Engineer: How can a small protein cover hydrophobic helix surfaces and satisfy a strand's backbone hydrogen bonds while accommodating the charges around them? That is the problem at this site on an NAD(P)-dependent oxidoreductase from Actinomycetes.

The target is: MGPRGRTDGPIASTATAAILGAMRTEGVRRLVVVSAAPVGPVPDGDSFLNRHIVLPGISALLKDLYADLRAMEQAMADSLIEWTAIRPPKLVNKPLTRRYRTVIGSNVARGYTISRADVAHAMLAAIGDPVTIRRAIGIAY

The starting minibinder, 73 residues long, is: DFEKDSKFSEKGLVYLAIKNTKTGEKAFVMLNAYDPDIYEDARDIIREAKEKDGDDVVIGMFVKSLEEAIKKQ

A model of the two together, with the target as the first chain:
Amino acid sequence: MGPRGRTDGPIASTATAAILGAMRTEGVRRLVVVSAAPVGPVPDGDSFLNRHIVLPGISALLKDLYADLRAMEQAMADSLIEWTAIRPPKLVNKPLTRRYRTVIGSNVARGYTISRADVAHAMLAAIGDPVTIRRAIGIAY
Amino acid sequence: DFEKDSKFSEKGLVYLAIKNTKTGEKAFVMLNAYDPDIYEDARDIIREAKEKDGDDVVIGMFVKSLEEAIKKQ
């Protein structure tokens, strides 16, 4: 089984449903997830970036990814759990710095990249940070 | 156990179960399925925190395969 198309398409939203069930079973209230900056309000962003980096195939793939992440965030918002969604821009492969900007409820202005290590740091730091509960957090350099 | 379960993270989401030993509170951290390399960095940070014994969080890592959770539906 496994028809072509969207059989396994919404990986993040499907995982969210499973995680919410596990949280109920284990009595866990706190959830931190990685989303993406484009999931938030559609930015007016630089039109040049949209014109120069969007390819037909890549654009179609990215649309499905963002739709999946958006559904993930909606599922958490529809629940009663203490969620946080970290929304990074483009991830780069650089060492941990612990120096990056965060914005509660919005994306970071002119924030174009962040390392995977610093995203991991932000996720772990959010666990015990009550101001991030039920909020999306923009992060970037 | 953690590394055995993390092999699956190269193709899907992996979550971490974290427990604060002072309060007993638990948290799940769900890693990005579309960029699983974050997982290695999170694992390294968690391991360093456990070695330091420094803070209010004891990191009990339990990695569960997402495919197995989905199959139970």
């Amino acid at each position: 089984m496994g028809p072509r198309g969207r059989t396994d398409g919404p990986i993040a939203s499907t995982a969210t449903a499973a995680i919410l069930g596990a949280m109920r079973t284990e009595g866990v209230r706190r959830l931190v997830v990685v989303s993406a900056a484009p999931v938030g309000p559609v930015p007016d962003g630089d039109s040049f970036l949209n014109r120069h980096i969007v390819l037909p195939g890549i654009s179609a793939l990215l649309k499905d990814l963002y739709a999946d992440l958006r559904a993930m965030e909606q599922a958490m918002a529809d629940s009663l759990i203490e969620w946080t969604a970290i929304r990074p821009p483009k991830l780069v492969n650089k060492p941990l710095t612990r120096r990056y900007r965060t914005v509660i409820g919005s994306n970071v202005a002119r924030g174009y990249t962040i390392s995977r290590a610093d995203v991991a740091h932000a996720m772990l730091a959010a666990i015990g940070d009550p101001v991030t509960i039920r909020r999306a957090i923009g992060i970037a350099y | 156990d953690f590394e055995k379960d993390s092999k699956f993270s190269e193709k899907g989401l992996v979550y971490l179960a974290i427990k604060n030993t002072k309060t007993g509170e638990k948290a799940f951290v769900m890693l990005n399925a579309y960029d699983p390399d974050i997982y290695e960095d999170a694992r390294d940070i968690i391991r360093e925190a456990k070695e330091k014994d420094g803070d209010d969080v004891v990191i009990g890592m339990f990695v569960k395969s997402l495919e197995e959770a989905i199959k139970k539906q």

Analyst: All structures and binding effects here are computed predictions rather than measurements. The binder's second strand pairs with target R30, V32 and V34, while its first helix lies against target A120 and L124. Each candidate is made from, and compared with, the template, meaning the best design so far.

Engineer: What comes of E48A in the binder's first helix and S65P in its third strand?

Analyst: Predicted affinity rises sharply, and this becomes the template. E48 only grazes target R98, whereas A48, in a shifted pose, rests against target L124. A methyl group plausibly suits that leucine better than a carboxylate. Position 65 has no steady contact either way, but proline could act indirectly, so the credit cannot be divided.

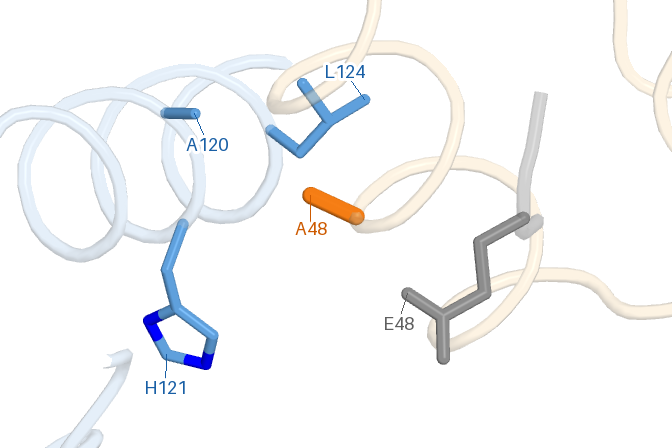
E48A near target A120, H121 and L124, with the old binder laid onto the new pose, the old side chain gray, the new orange and target residues blue. These views use one predicted model apiece and draw its polar contacts as dashes; the text counts only contacts that most of the models share.

Engineer: And S9N in a loop, with A69V in the second helix?

Analyst: The candidate scores about level with the template, which stays. V69 reaches target T14, which alanine does not, while position 9 remains off the interface. The added contact brings no evident benefit.

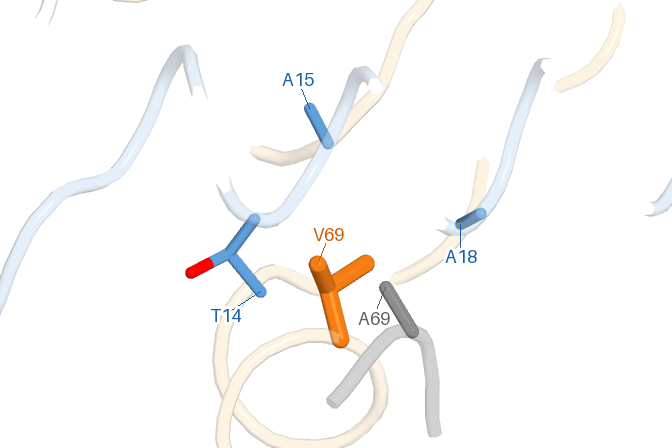
A69V beside target T14, A15 and A18.

Engineer: What about Y15L in the first strand, A27W in the second and E51Y in the first helix?

Analyst: Predicted affinity falls steeply. L15 still meets target I19, and W27 keeps alanine's partners, target R30 and I127, so its bulk finds no new ones. Y51 gives up a salt bridge to target R98, and the helix loses contacts with target A117 and L124. A poorly seated helix may explain the fall.

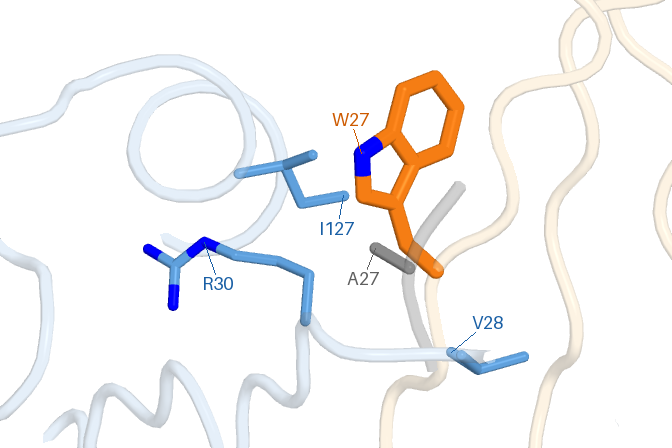
A27W with target V28, R30 and I127.

Engineer: How do D35W, in the loop after the second strand, and D44G, in the first helix, fare?

Analyst: They score below the template. W35 trades a salt bridge with target R116 for packing against target V34 and L91, while G44 loses target A117. The hydrophobic gain may not repay the lost charge pair, and glycine tends to destabilize helices.

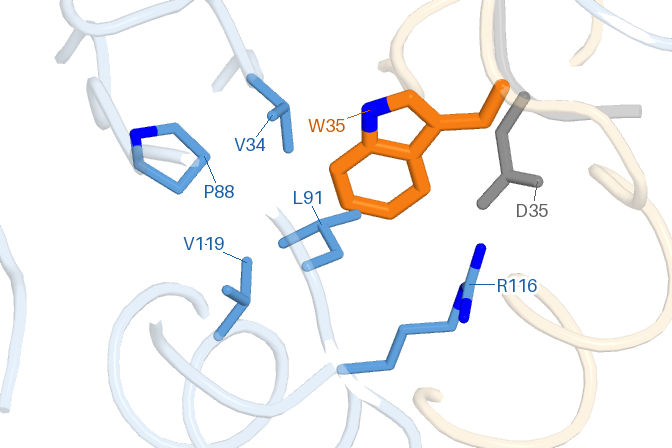
D35W among target V34, L91 and R116.

Engineer: Suppose the first helix takes D44T and A49I.

Analyst: Predicted affinity falls. T44 only brushes target A117, where aspartate sits closely. I49 keeps target L124, but binder I45 and A48 lose it, suggesting that the larger side chain displaces its neighbors.

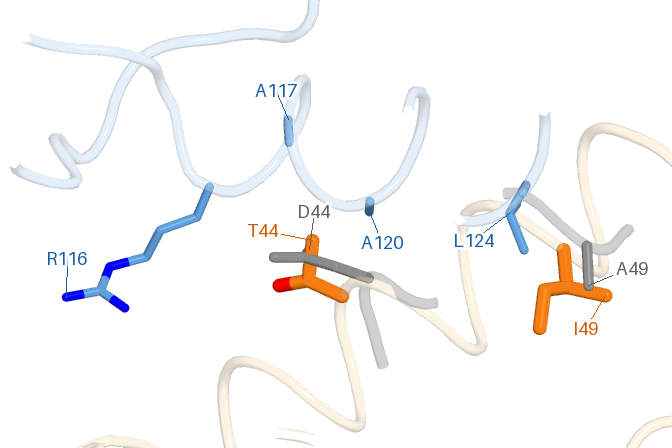
D44T and A49I facing target R116, A117, A120 and L124.

Engineer: What happens with V29I in the second strand, Y34L in the following loop, and E51M?

Analyst: That candidate scores far below the template. Y34 nestles among target I11, L65, D68 and L69 and hydrogen-bonds to that aspartate. Leucine, shorter and without a hydroxyl, merely skims target L65. I29 retains target M123, M51 loses the salt bridge, and the pose shifts. Losing tyrosine is a likely cause, though it is not isolated.

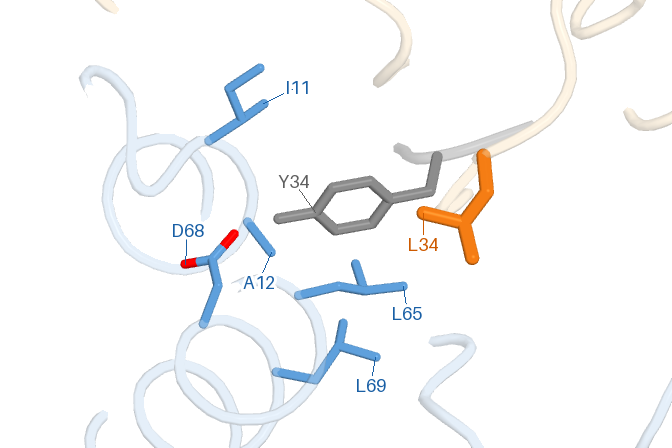
Y34L amid target I11, L65, D68 and L69.

Engineer: And K26E in the second strand, paired with D35I?

Analyst: Predicted affinity falls a long way. The binder adopts a different pose, with position 26 leaving target V28 and I35 unable to form the salt bridge to target R116. In the original pose, the new glutamate would lie near the target's own E26, so repulsion may contribute.

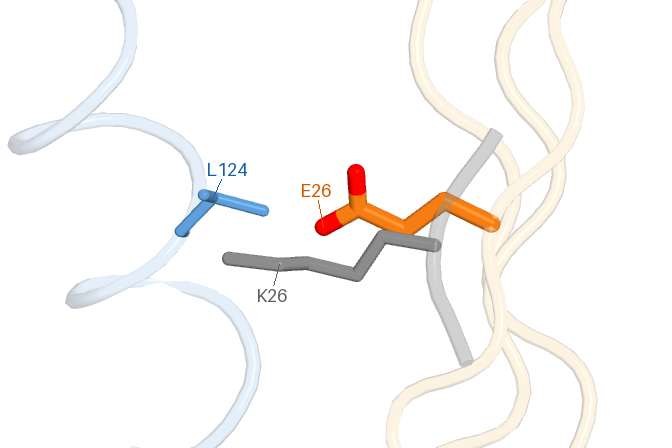
K26E and target L124, with the old binder laid onto the new pose.

Engineer: What do K11M in a loop and I18L in the first strand do?

Analyst: Predicted affinity hardly moves, so neither is kept. Position 11 has no steady contact, and either isomer at 18 sits at the fringe of target L124 and I127, consistent with a mild swap at the periphery.

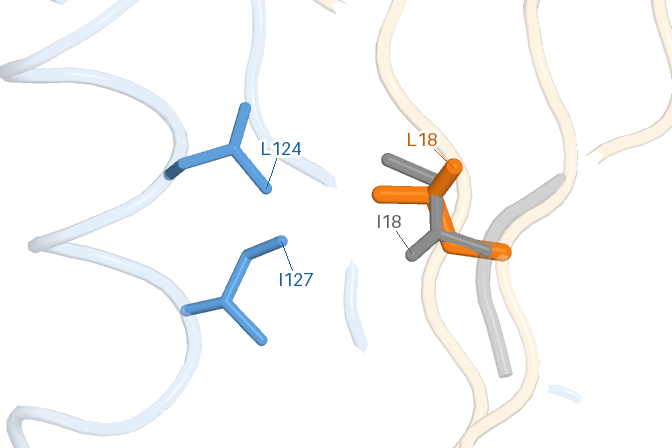
I18L near target L124 and I127.

Engineer: How about F28L in the second strand with A49K?

Analyst: The pair scores far below the template. L28 preserves the backbone pairing and contact with target M23, but exchanges target A22 and V28 for target L31. K49 loses target L124, and the pose shifts. A charge facing that leucine could matter as much as the missing ring.

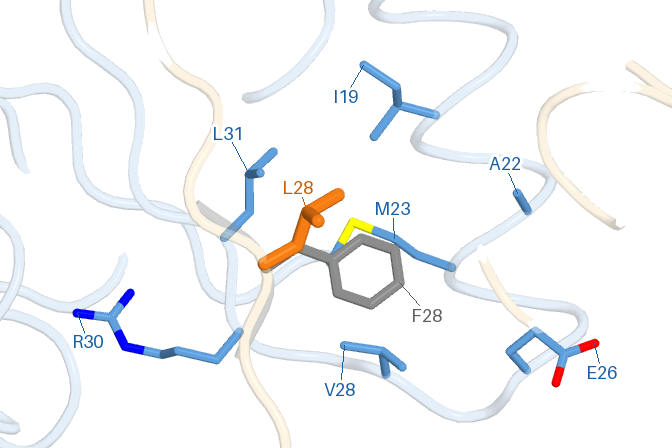
F28L among target A22, M23, V28 and L31.

Engineer: What follows from K26R, with Y39F and D44A in the first helix?

Analyst: Predicted affinity rises, and all three enter the template. R26 keeps target V28 and adds a hydrogen bond to the backbone of target E26, a natural role for arginine's donor groups. Position 39 stays off the interface, and A44 loosens its contact with target A117. Binder M30 also regains a backbone hydrogen bond to target V34. Better strand anchoring is a plausible reason, without singling out one change.

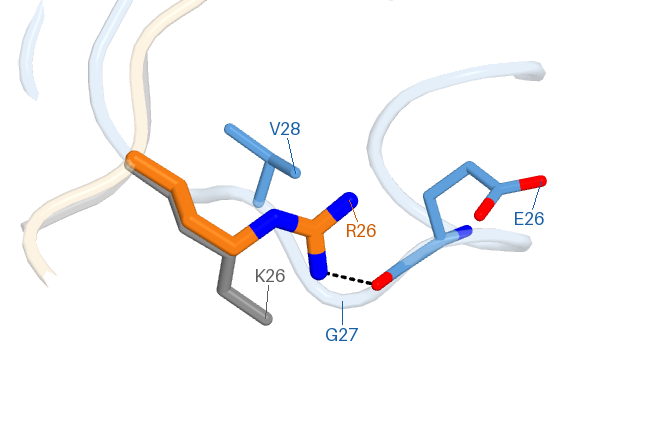
K26R beside target E26, G27 and V28.

Engineer: And K52L in the first helix, with E67Q in the second?

Analyst: This scores below the new template. L52 keeps target L124 and adds target H121, while position 67 has no steady partner before or after. The contacts do not explain the decline.

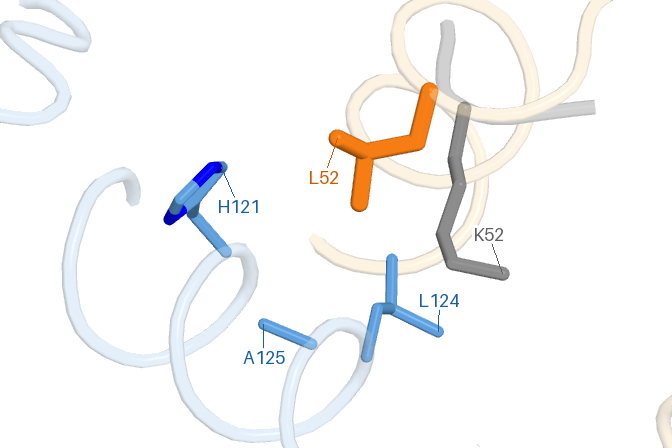
K52L with target H121, L124 and A125.

Engineer: What if F28M comes with E51K?

Analyst: Predicted affinity is about unchanged, and the template stands. M28 retains the backbone pairing and target M23 but sheds the ring's other contacts. K51 replaces the salt bridge with a positive charge near target R98. Apparently neither the ring nor that bridge is indispensable.

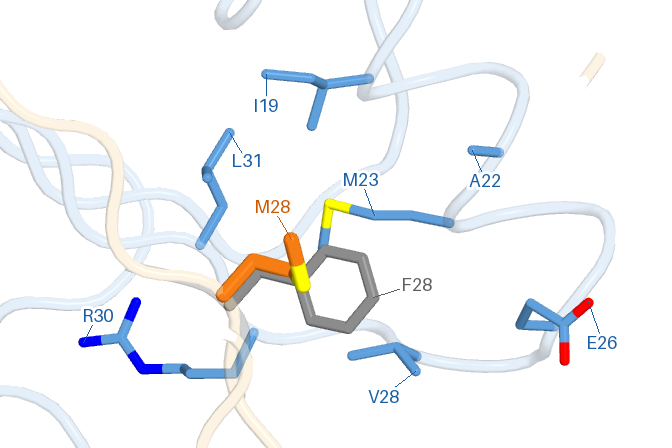
F28M near target I19, A22, M23 and V28.

Engineer: Where does the combination of Y15L, F28A and E51R land?

Analyst: Far below the template. L15 still touches target I19. A28 keeps the backbone bonds but packs only against target M23, and R51 meets target L96 while approaching the like charge of target R98. The previous candidate tolerates similar losses, so the cost may lie in removing bulk at 15 and 28, which both face target I19 in the template.

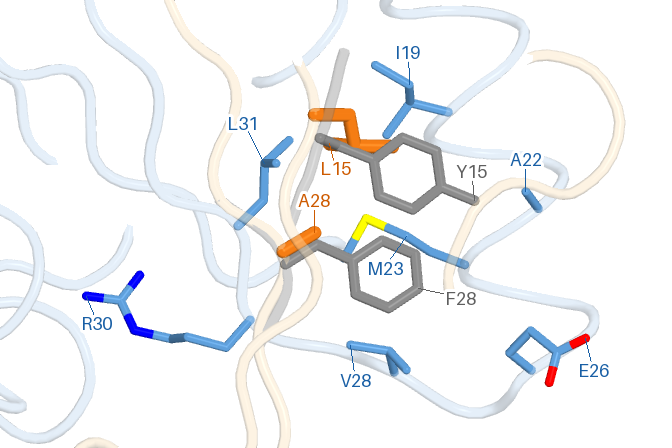
F28A and Y15L with target I19, A22, M23 and V28.

Engineer: What about M30Y in the second strand, together with Y34R and K52F?

Analyst: Predicted affinity falls heavily. In a different pose, Y30 loses methionine's packing, including target I19, V33 and M72, and its backbone bonds. R34 only grazes the target, and F52 leaves target L124. A rigid ring may not fit where flexible methionine does, and arginine seems ill suited to tyrosine's largely hydrophobic surroundings.

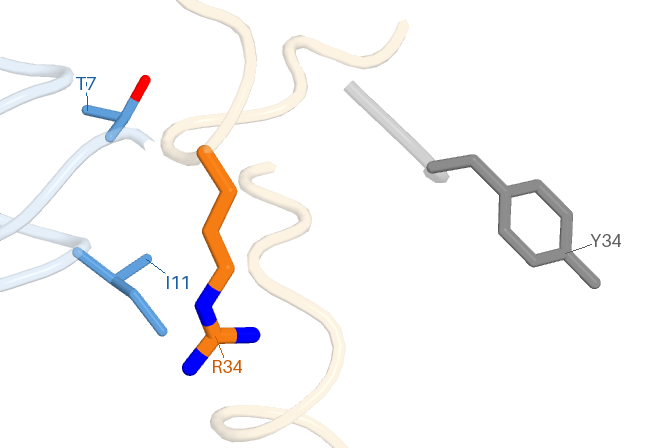
Y34R near target T7 and I11, with the old binder laid onto the new pose.

Engineer: And E51R alongside Q73W at the binder's tail?

Analyst: The candidate scores below the template. R51 again swaps the salt bridge for contact with target L96 and a like charge near target R98, while W73 loses glutamine's contact with target A17. Since an earlier candidate tolerates lysine at 51, repulsion alone is a doubtful explanation.

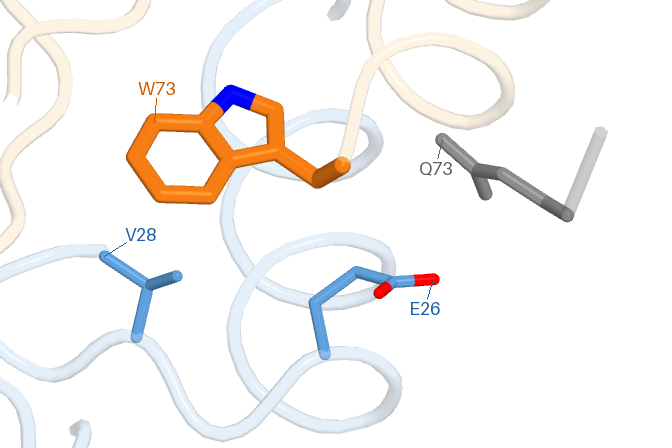
Q73W with target E26 and V28, the old binder laid onto the new pose.

Engineer: How do L13Y in the first strand, D41S in the first helix and G60R in the third strand fare?

Analyst: They score above the template and are carried forward. Y13 spans target A15 and I19, where leucine meets only the alanine. S41 replaces a salt bridge to target R116 with a hydrogen bond. R60 forms a salt bridge with target E26, which glycine cannot offer. Broader packing and the new charge pair may both help.

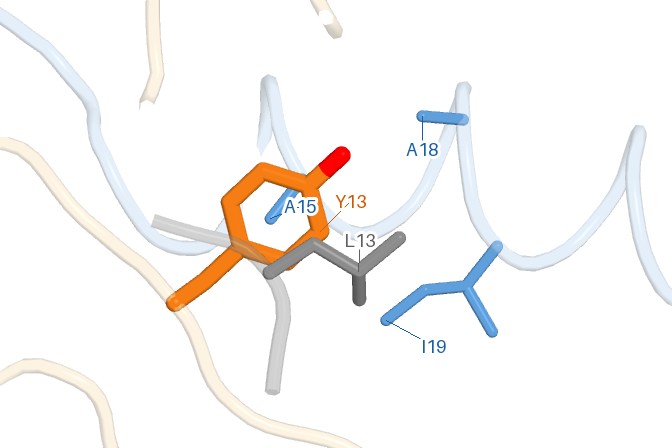
L13Y beside target A15, A18 and I19.

Engineer: What of D37Q in the loop before the first helix, with E40H and A44Q within it?

Analyst: Predicted affinity holds roughly steady, so the template stays. Q37 keeps the hydrogen bond to target N93 and adds contact with target R116. H40 and Q44 still lean on that arginine, and Q44 also reaches target A117. This polar edge seems to accept several side chains.

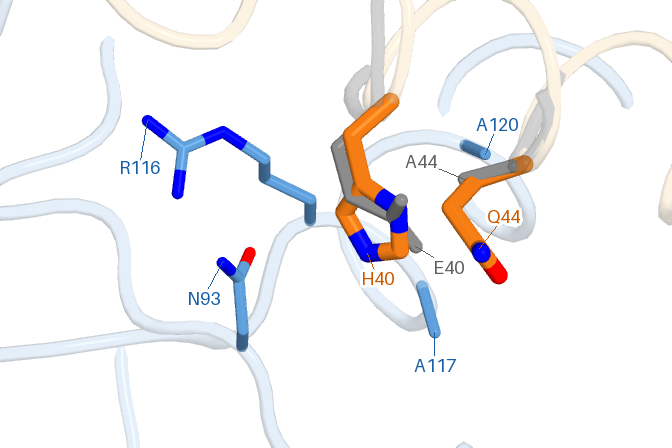
A44Q and E40H near target N93, R116, A117 and A120.

Engineer: Which design is best overall?

Analyst: The one carrying E48A, S65P, K26R, Y39F, D44A, L13Y, D41S and G60R, whose predicted affinity is far above the starting design's and whose interface is confidently modelled.

Its sequence is: DFEKDSKFSEKGYVYLAIKNTKTGERAFVMLNAYDPDIFESARAIIRAAKEKDGDDVVIRMFVKPLEEAIKKQ

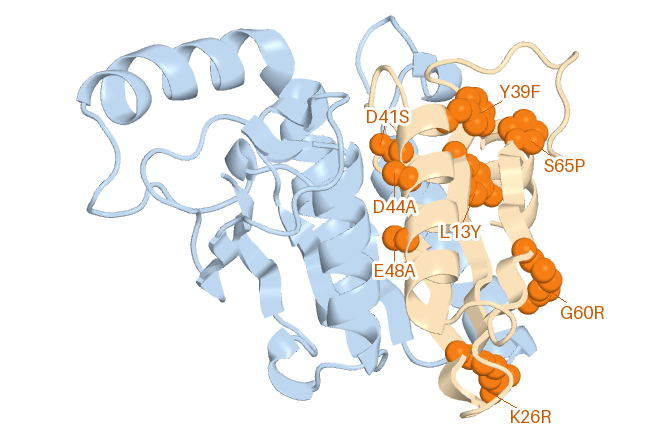
The final complex, with the target pale blue, the binder pale orange and side chains that differ from the start as orange spheres.

Engineer: So what does this target want from a binder?

Analyst: The predictions favor a strand whose backbone at 28 and 30 pairs with target R30, V32 and V34, surrounded by substantial hydrophobic side chains: methionine at 30, phenylalanine or perhaps methionine at 28, and tyrosines at 13 and 15 over target I19. Binder Y34 combines packing with a hydrogen bond to target D68. Along the first helix, they favor I45 against target A120 and M123, with small alanines at 48 and 49 against target L124.

At the rim, they favor arginines at 26 and 60 near target E26, and aspartate at 35 facing target R116. The salt bridge from binder E51 looks more negotiable.

They disfavor candidates that replace Y34 or D35, shrink 15 and 28 together, enlarge 49, put an acid at 26, or place large rings at 27 or 30. Those changes all come with others, so each preference is an inference, and an extra contact alone does not guarantee higher predicted affinity.